# Shaping a minibinder against DNA polymerase III subunit gamma/tau

A helical phenylalanine, with valines and an alanine nearby, marked the hydrophobic site on this target, a sequence attributed to DNA polymerase III subunit gamma/tau from Enterobacteriaceae. All structures and binding effects here were computed and would need experiments to confirm them.

Target sequence: MKRLHTLMLFLVFLFIGVSPDTNAATVNQTLKCDSKARAGQPGACPTTYELYEGDATYRAAIDKALNPVGLNGMFGEDGYMDGPDGGAYPVNINGTTWVEGGGCKAHACGWDYIVTLYNPKTHKVVGYYYNIDPGYLIWFGETGVHEFAYLVRDYVNKTN

Starting binder: MKVDLNFPINGIKVLVDIYKVLVPILEDLEKKAIESGDPKLKSDIEELEDVIEFVKEKIKEKEQ

Predicted structure:
């Protein structure tokens, strides 16, 4: 049952009339986005940063996958991945829809970057982190064959 | 940890390590497919064969 105080706050928000912060990015928006739409246009894909900040379920799933491998703090405010963000967008891998996202370190996007796949139905996150020195791949999450093959191709195409 | 801009010269080692992970997975799936007859494994086997060939071709390019 909603309290009267909550209803009054809602009415005050409507009276103010303008708040771009209330348009927080969501996985549902990302599943329907057009990767070719200009940033800020209807249907544009959010950045991975915007999705991480805006969607608590997505954020929790990312953190759950990255923390066990020591990759916490990659995204969010003051996150390590502070380079240009190519966006979060839907991909289909052998009939399963994933949200692909990631980031890179500023001035090192070819040498220090992360790729994530998020399953909106299971909240699983899989992916890899590449750092050129000493050339490690860190694979995280439990992948199926098709997702692993997708990520291997992505790594090879980005680094070779 | 030290950043070495010449480190990409060793990129073939990462490709070889990926190849070494993929081959045993394919072999295990091939055995399971023979034992079970499960048609779902055919798609997985085809995908692994394709990505293994892709990695092999990239290794070959680097060895030149």
């Amino acid at each position: 049952m909603k309290r009267l105080h909550t209803l009054m706050l809602f009415l005050v928000f409507l009276f103010i009339g303008v708040s771009p912060d209330t348009n927080a990015a969501t996985v549902n928006q990302t599943l329907k986005c057009d990767s070719k739409a200009r940033a800020g246009q209807p249907g544009a894909c959010p950045t991975t940063y915007e999705l991480y900040e805006g969607d608590a379920t997505y954020r929790a799933a990312i953190d759950k996958a990255l923390n066990p491998v020591g990759l916490n703090g990659m995204f969010g405010e003051d996150g390590y991945m502070d380079g240009p963000d190519g966006g979060a967008y839907p991909v289909n891998i052998n009939g399963t829809t994933w949200v692909e996202g990631g980031g890179c370190k500023a001035h090192a996007c070819g040498w220090d970057y992360i790729v994530t796949l998020y399953n909106p139905k299971t909240h699983k996150v899989v992916g890899y982190y590449y750092n050129i020195d000493p050339g490690y791949l860190i694979w995280f999450g439990e992948t199926g064959v098709h997702e692993f093959a997708y990520l291997v191709r992505d790594y090879v195409n980005k680094t070779n | 940890m030290k950043v070495d801009l010449n480190f990409p010269i060793n990129g073939i080692k990462v490709l070889v390590d990926i190849y070494k992970v993929l081959v045993p997975i394919l072999e295990d799936l091939e055995k399971k497919a023979i034992e079970s007859g499960d048609p779902k494994l055919k798609s997985d086997i085809e995908e692994l064969e394709d990505v293994i060939e892709f990695v092999k071709e990239k290794i070959k390019e680097k060895e030149q």

The 64-residue binder initially laid its first helix against target Phe148, Val152 and Tyr155, and its second along the stretch from Val145 to Asn160. Below, residues numbered above 100 belong to the target and all others to the binder. Each mutant was built from and compared with the reference, the best design up to that point.

## The helical face

The first mutant combined Leu15→Val, Asp44→Glu and Lys62→Leu. Leu15 and Lys62 had rested against Asn160, while Asp44 touched Val145 and hydrogen-bonded to His146. In predicted binding, this was neither a clear gain nor a loss, so the reference stayed. Glu44 kept the Val145 contact without the hydrogen bond, Val15 grazed Thr159, and Leu62 grazed Asn160.

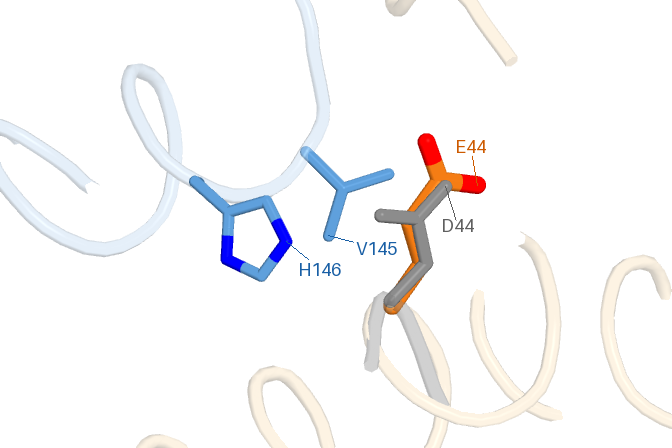
Asp44→Glu beside Val145 and His146, with the old side chain gray, the new one orange and target residues blue. In every panel, a dashed line is a polar contact in that particular model; the text follows the consensus of the predictions, so the two can differ.

Next, Lys62→Leu, beside Asn160, came with Ile12→Val and Pro24→Glu, at positions lacking steady target contact. Together they greatly strengthened the predicted association, and this mutant became the reference. Leu62 only brushed Asn160, the other two stayed off the target, and Ile25 gained contact with Phe148. These modest changes did not explain so large a gain.

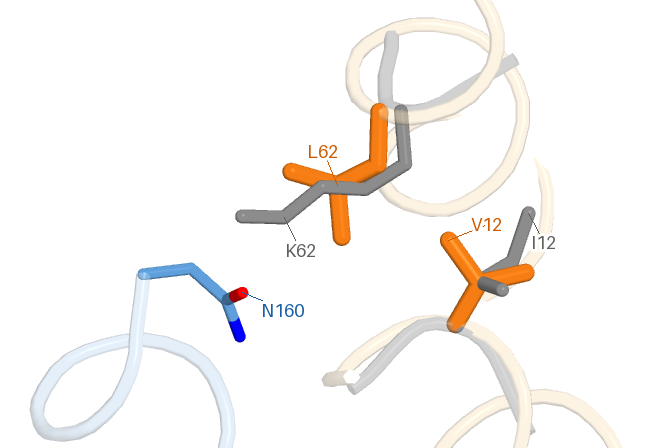
Lys62→Leu and Ile12→Val, with target Asn160.

Leu5→Arg, Leu48→Tyr and Lys58→Phe replaced residues that had, respectively, grazed Leu137, touched Val145 and touched Val156. According to the prediction, this mutant bound far worse than the reference. Arg5 had no steady partner, Tyr48 added Ala149 and a hydrogen bond to the Val145 backbone, and Phe58 added Asn160. However, Asp44 and Glu47 lost Val145, and Glu47 lost its salt bridge to Arg153, perhaps because the ring at 48 displaced its neighbours.

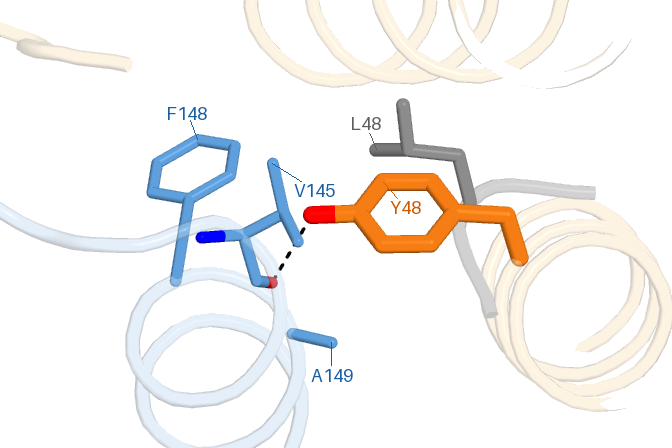
Leu48→Tyr with target Val145, Phe148 and Ala149.

Asp44→Tyr and Glu47→Ile replaced both acids that hydrogen-bonded to His146, including Arg153's partner, while Leu62→Glu changed a light Asn160 contact. With these installed, the design was predicted to be a far inferior binder, with no reliable placement on the target. Losing carboxylates suited to histidine and arginine was a plausible cause.

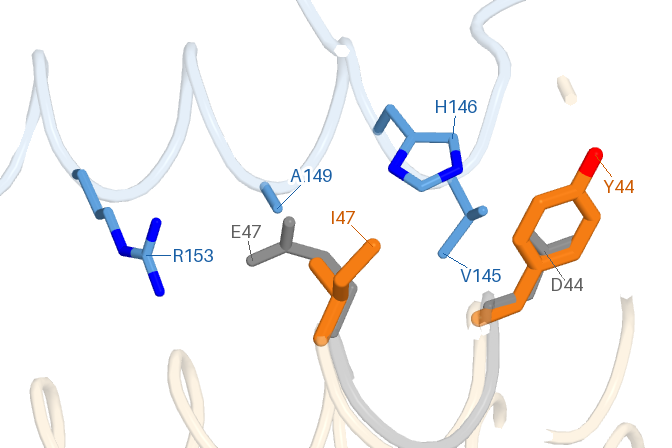
Glu47→Ile and Asp44→Tyr with target Val145, His146, Ala149 and Arg153.

## Where the target's helix meets its strands

Met1→Val, Ile18→Phe and Lys58→Leu came next. Met1 had touched Phe148, Lys58 had touched Val156, and Ile18 had nestled among Leu137, Val152 and Tyr155. Following these mutations, the design was expected to bind far more weakly. Its position was too uncertain to read contacts, though phenylalanine may have been too large for the isoleucine's niche.

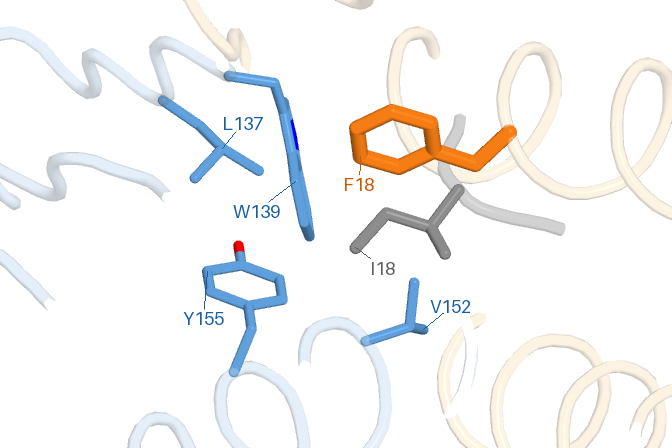
Ile18→Phe with target Leu137, Trp139, Val152 and Tyr155.

Val3→Tyr, Val14→Ser and Val55→Tyr changed a strand residue grazing Trp139, a loop residue against Tyr155, and a helical residue brushing Val152 and Val156. Computed binding dropped sharply, and no dependable arrangement emerged. Either added bulk or lost hydrophobic contact could have contributed.

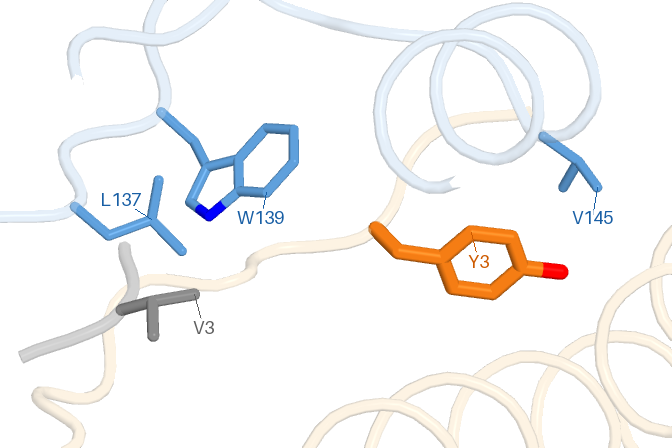
Val3→Tyr, laid onto the reference pose, with target Leu137, Trp139 and Val145.

Leu5→Phe and Leu48→Phe revisited the positions near Leu137 and Val145, alongside Val51→Thr, whose valine had contacted Ala149, Val152 and Arg153. In predicted binding, this was a step backward. Phe5 found no steady partner, Phe48 added Ala149, and Thr51 lost Ala149 but hydrogen-bonded to Arg153. Glu47 again lost Val145 and its salt bridge, supporting the suspicion that rings at 48 disturbed it.

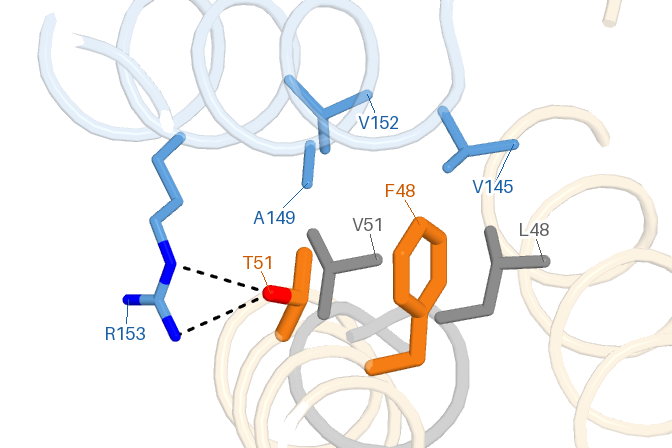
Val51→Thr and Leu48→Phe with target Val145, Ala149, Val152 and Arg153.

Val14→Glu and Val55→Trp replaced the valine against Tyr155 and the one brushing Val152 and Val156. The pair greatly weakened the modelled association and left the binder's placement unresolved. As before, a polar residue at 14 accompanied a large ring at 55, so their effects could not be separated.

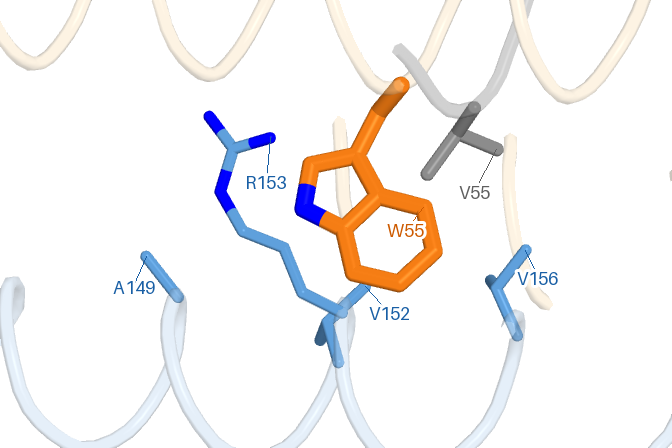
Val55→Trp, laid onto the reference pose, with target Ala149, Val152, Arg153 and Val156.

## Along the binder's two helices

Leu15→Met and Phe54→Leu altered one residue in each helix. In this reference, Leu15 lay against Tyr155, and Phe54 against Arg153 and Val156. The prediction had this mutant binding worse. Met15 added Val156 and Thr159, Leu54 kept both partners, and Lys58 hydrogen-bonded to the Thr159 backbone. Asp44 and Glu47 lost Val145, however, which may have outweighed those additions.

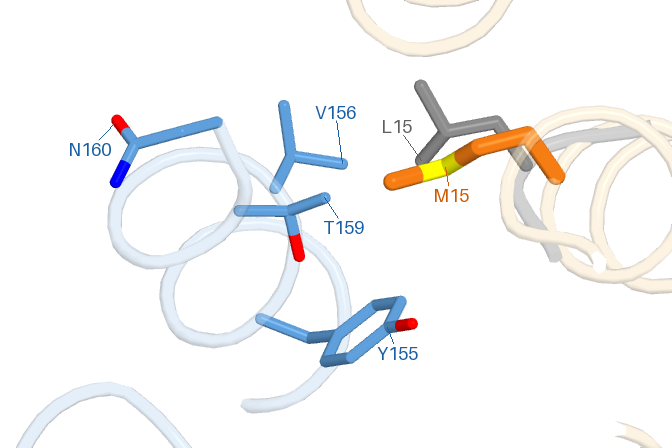
Leu15→Met with target Tyr155, Val156, Thr159 and Asn160.

Ile25→Ala shortened a contact with Phe148, Ser43→Val changed a residue grazing His146, and Val51→Lys replaced the valine facing Ala149, Val152 and Arg153. With these in place, the model gave a much poorer binder that it could not confidently position. A positive charge facing hydrophobic residues and an arginine was probably costly, as thinner cover over Phe148 may have been.

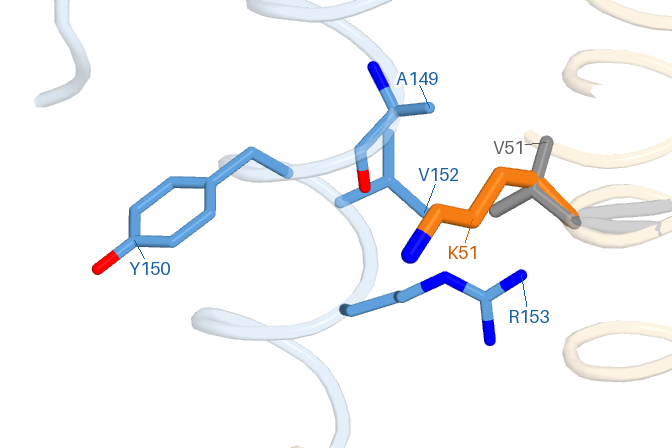
Val51→Lys, laid onto the reference pose, with target Ala149, Tyr150, Val152 and Arg153.

Val3→Tyr, near Trp139, was then paired with Leu22→Phe, whose leucine had leaned on Phe148. Afterward, the design was predicted to bind much more weakly. Tyr3 made no steady contact, while Phe22 kept Phe148 and reached Val152, which Val51 lost. The ring may have competed for surface already covered.

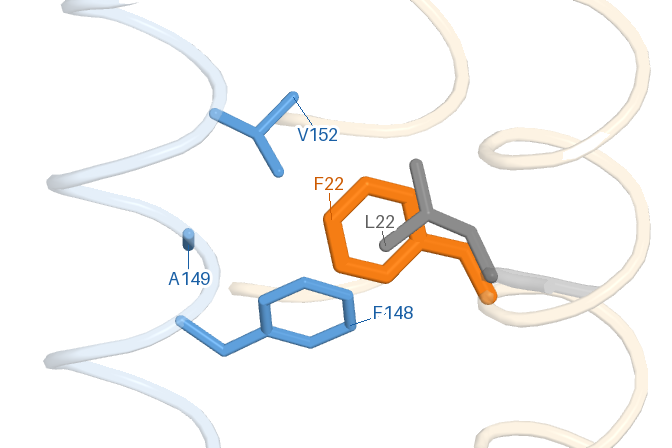
Leu22→Phe with target Phe148, Ala149 and Val152.

## The binder's strands and loops

Pro8→Thr and Asn10→Ser changed the second strand, where Pro8 had grazed Gly135 and Asn10 had no steady partner. Predicted binding stayed about level, and the reference was retained. Neither new residue held a target contact.

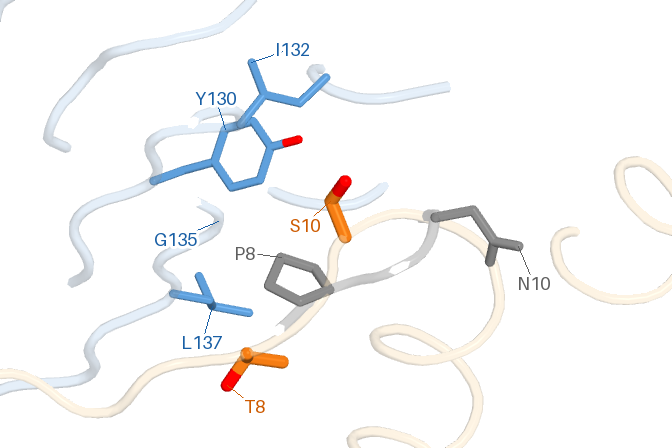
Asn10→Ser and Pro8→Thr, with the old binder laid onto the new pose beside target Tyr130, Ile132, Gly135 and Leu137.

Pro8→Thr, near Gly135, returned with Glu30→Leu, at a first-helix position off the interface. In computed binding, this was a large improvement, and it became the reference. The binder shifted: Thr8 met Ile138, and Met1 and Val3 formed backbone hydrogen bonds with Val145 and Thr143. Meanwhile Val14 left Tyr155, Ile18 left Val152, and Leu22 left Phe148.

Replacing proline restores a backbone NH and may have eased strand pairing. Yet Pro8→Thr had brought no gain alongside Asn10→Ser, and Leu30 made no steady target contact, so neither mutation could take sole credit.

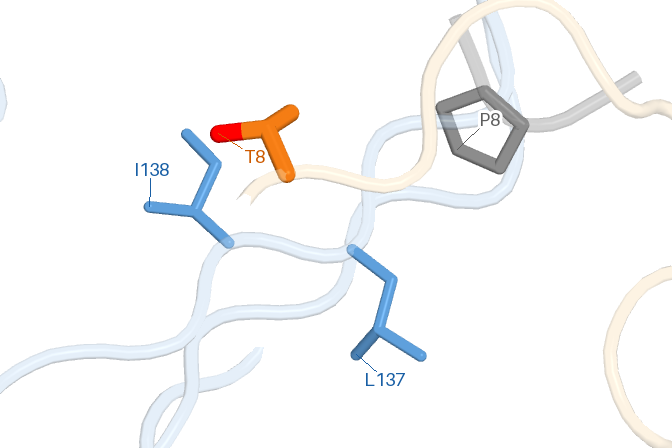
Pro8→Thr, with the old binder laid onto the new pose beside target Leu137 and Ile138.

Leu5→Trp and Tyr19→Thr followed. Leu5 now contacted Trp139, Phe140, Gly141 and Phe148. Tyr19 lay against Tyr155 and Val156, hydrogen-bonding to Thr159 and the backbones of Val156 and Asn160. The mutations greatly weakened the predicted association. Neither replacement held the target, and the binder shifted, losing the backbone bonds of Met1 and Val3. Tryptophan was probably too bulky, threonine too short, or both.

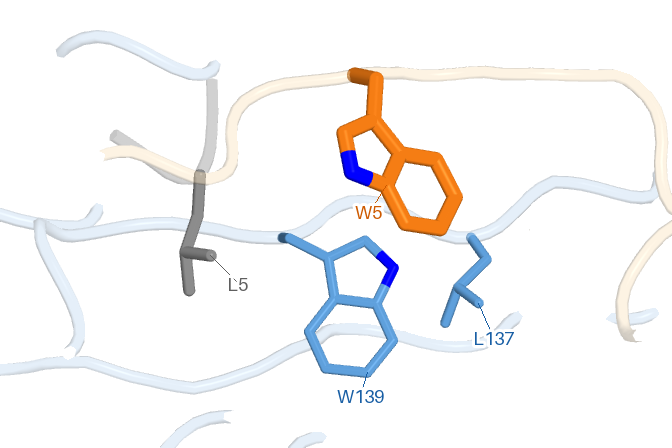
Leu5→Trp, with the old binder laid onto the new pose beside target Leu137 and Trp139.

Leu5→Met changed the same leucine by Trp139 and Phe148, joined by Asn10→Ser against Tyr136 and Val14→Asn, now off the interface. This mutant was predicted to bind better and became the reference. Met5 contacted Val126, Gly127, Trp139, Phe148 and Leu151, pairing its backbone with Phe140 and Gly141. Ser10 kept Tyr136, Asn14 stayed clear, Asn6 met Gly141, and Lys13 gained a salt bridge to Asp133. Flexible, unbranched methionine plausibly reached further into the pocket, though it was never tested alone.

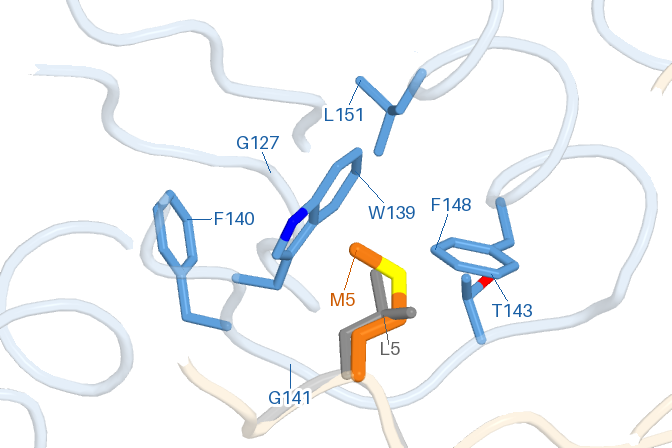
Leu5→Met with target Gly127, Trp139, Phe140, Gly141, Thr143, Phe148 and Leu151.

## The helices over Phe148 and Val156

Leu26→Pro replaced a contact with Phe148, while Val55→Ile and Lys58→Phe changed residues against Val156. Modelled binding fell steeply, leaving no trustworthy pose. Proline may have disrupted the first helix, although Lys58→Phe had also appeared in an earlier unfavorable mutant.

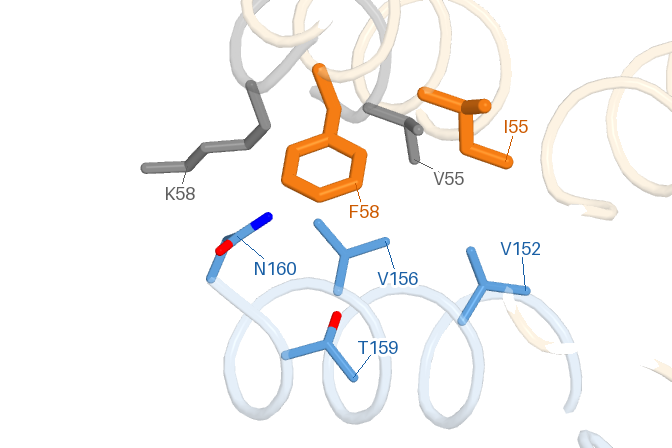
Lys58→Phe and Val55→Ile with target Val152, Val156, Thr159 and Asn160.

## The whole interface

The best design carried Leu5→Met, Pro8→Thr, Asn10→Ser, Ile12→Val, Val14→Asn, Pro24→Glu, Glu30→Leu and Lys62→Leu. It was predicted to bind far better than the start, with a confidently modelled interface.

Final binder: MKVDMNFTISGVKNLVDIYKVLVEILEDLLKKAIESGDPKLKSDIEELEDVIEFVKEKIKELEQ

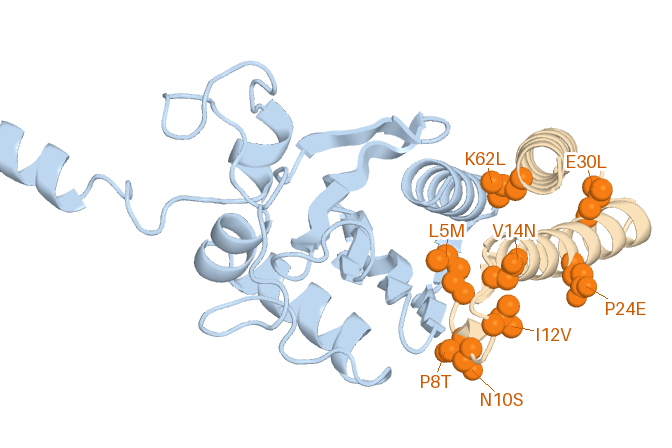
The final complex, with the target pale blue, the binder pale orange and side chains that differ from the start as orange spheres.

The predictions favored a binder that engaged both the target's strands and its helix. Backbone hydrogen bonds from positions 1, 3, 5, 7 and 9 ran along target residues 137–145, with a flexible hydrophobic side chain at 5 and Lys13 facing Asp133. Aliphatic residues at 25, 26 and 29 covered Phe148, Ile18 and Leu22 met Tyr155, and Tyr19 supplied packing and hydrogen bonds at the helix's end. On the second helix, the favored pattern was acids at 44 and 47 toward His146 and Arg153, with compact hydrophobic residues at 48, 51 and 55.

The predictions disfavored mutants with aromatic rings at 3, 5, 18, 22, 48, 55 or 58, polar or charged residues at 51, proline at 26, or loss of Tyr19 or the acidic pair. Because mutations always came in groups, each of these preferences remained an inference.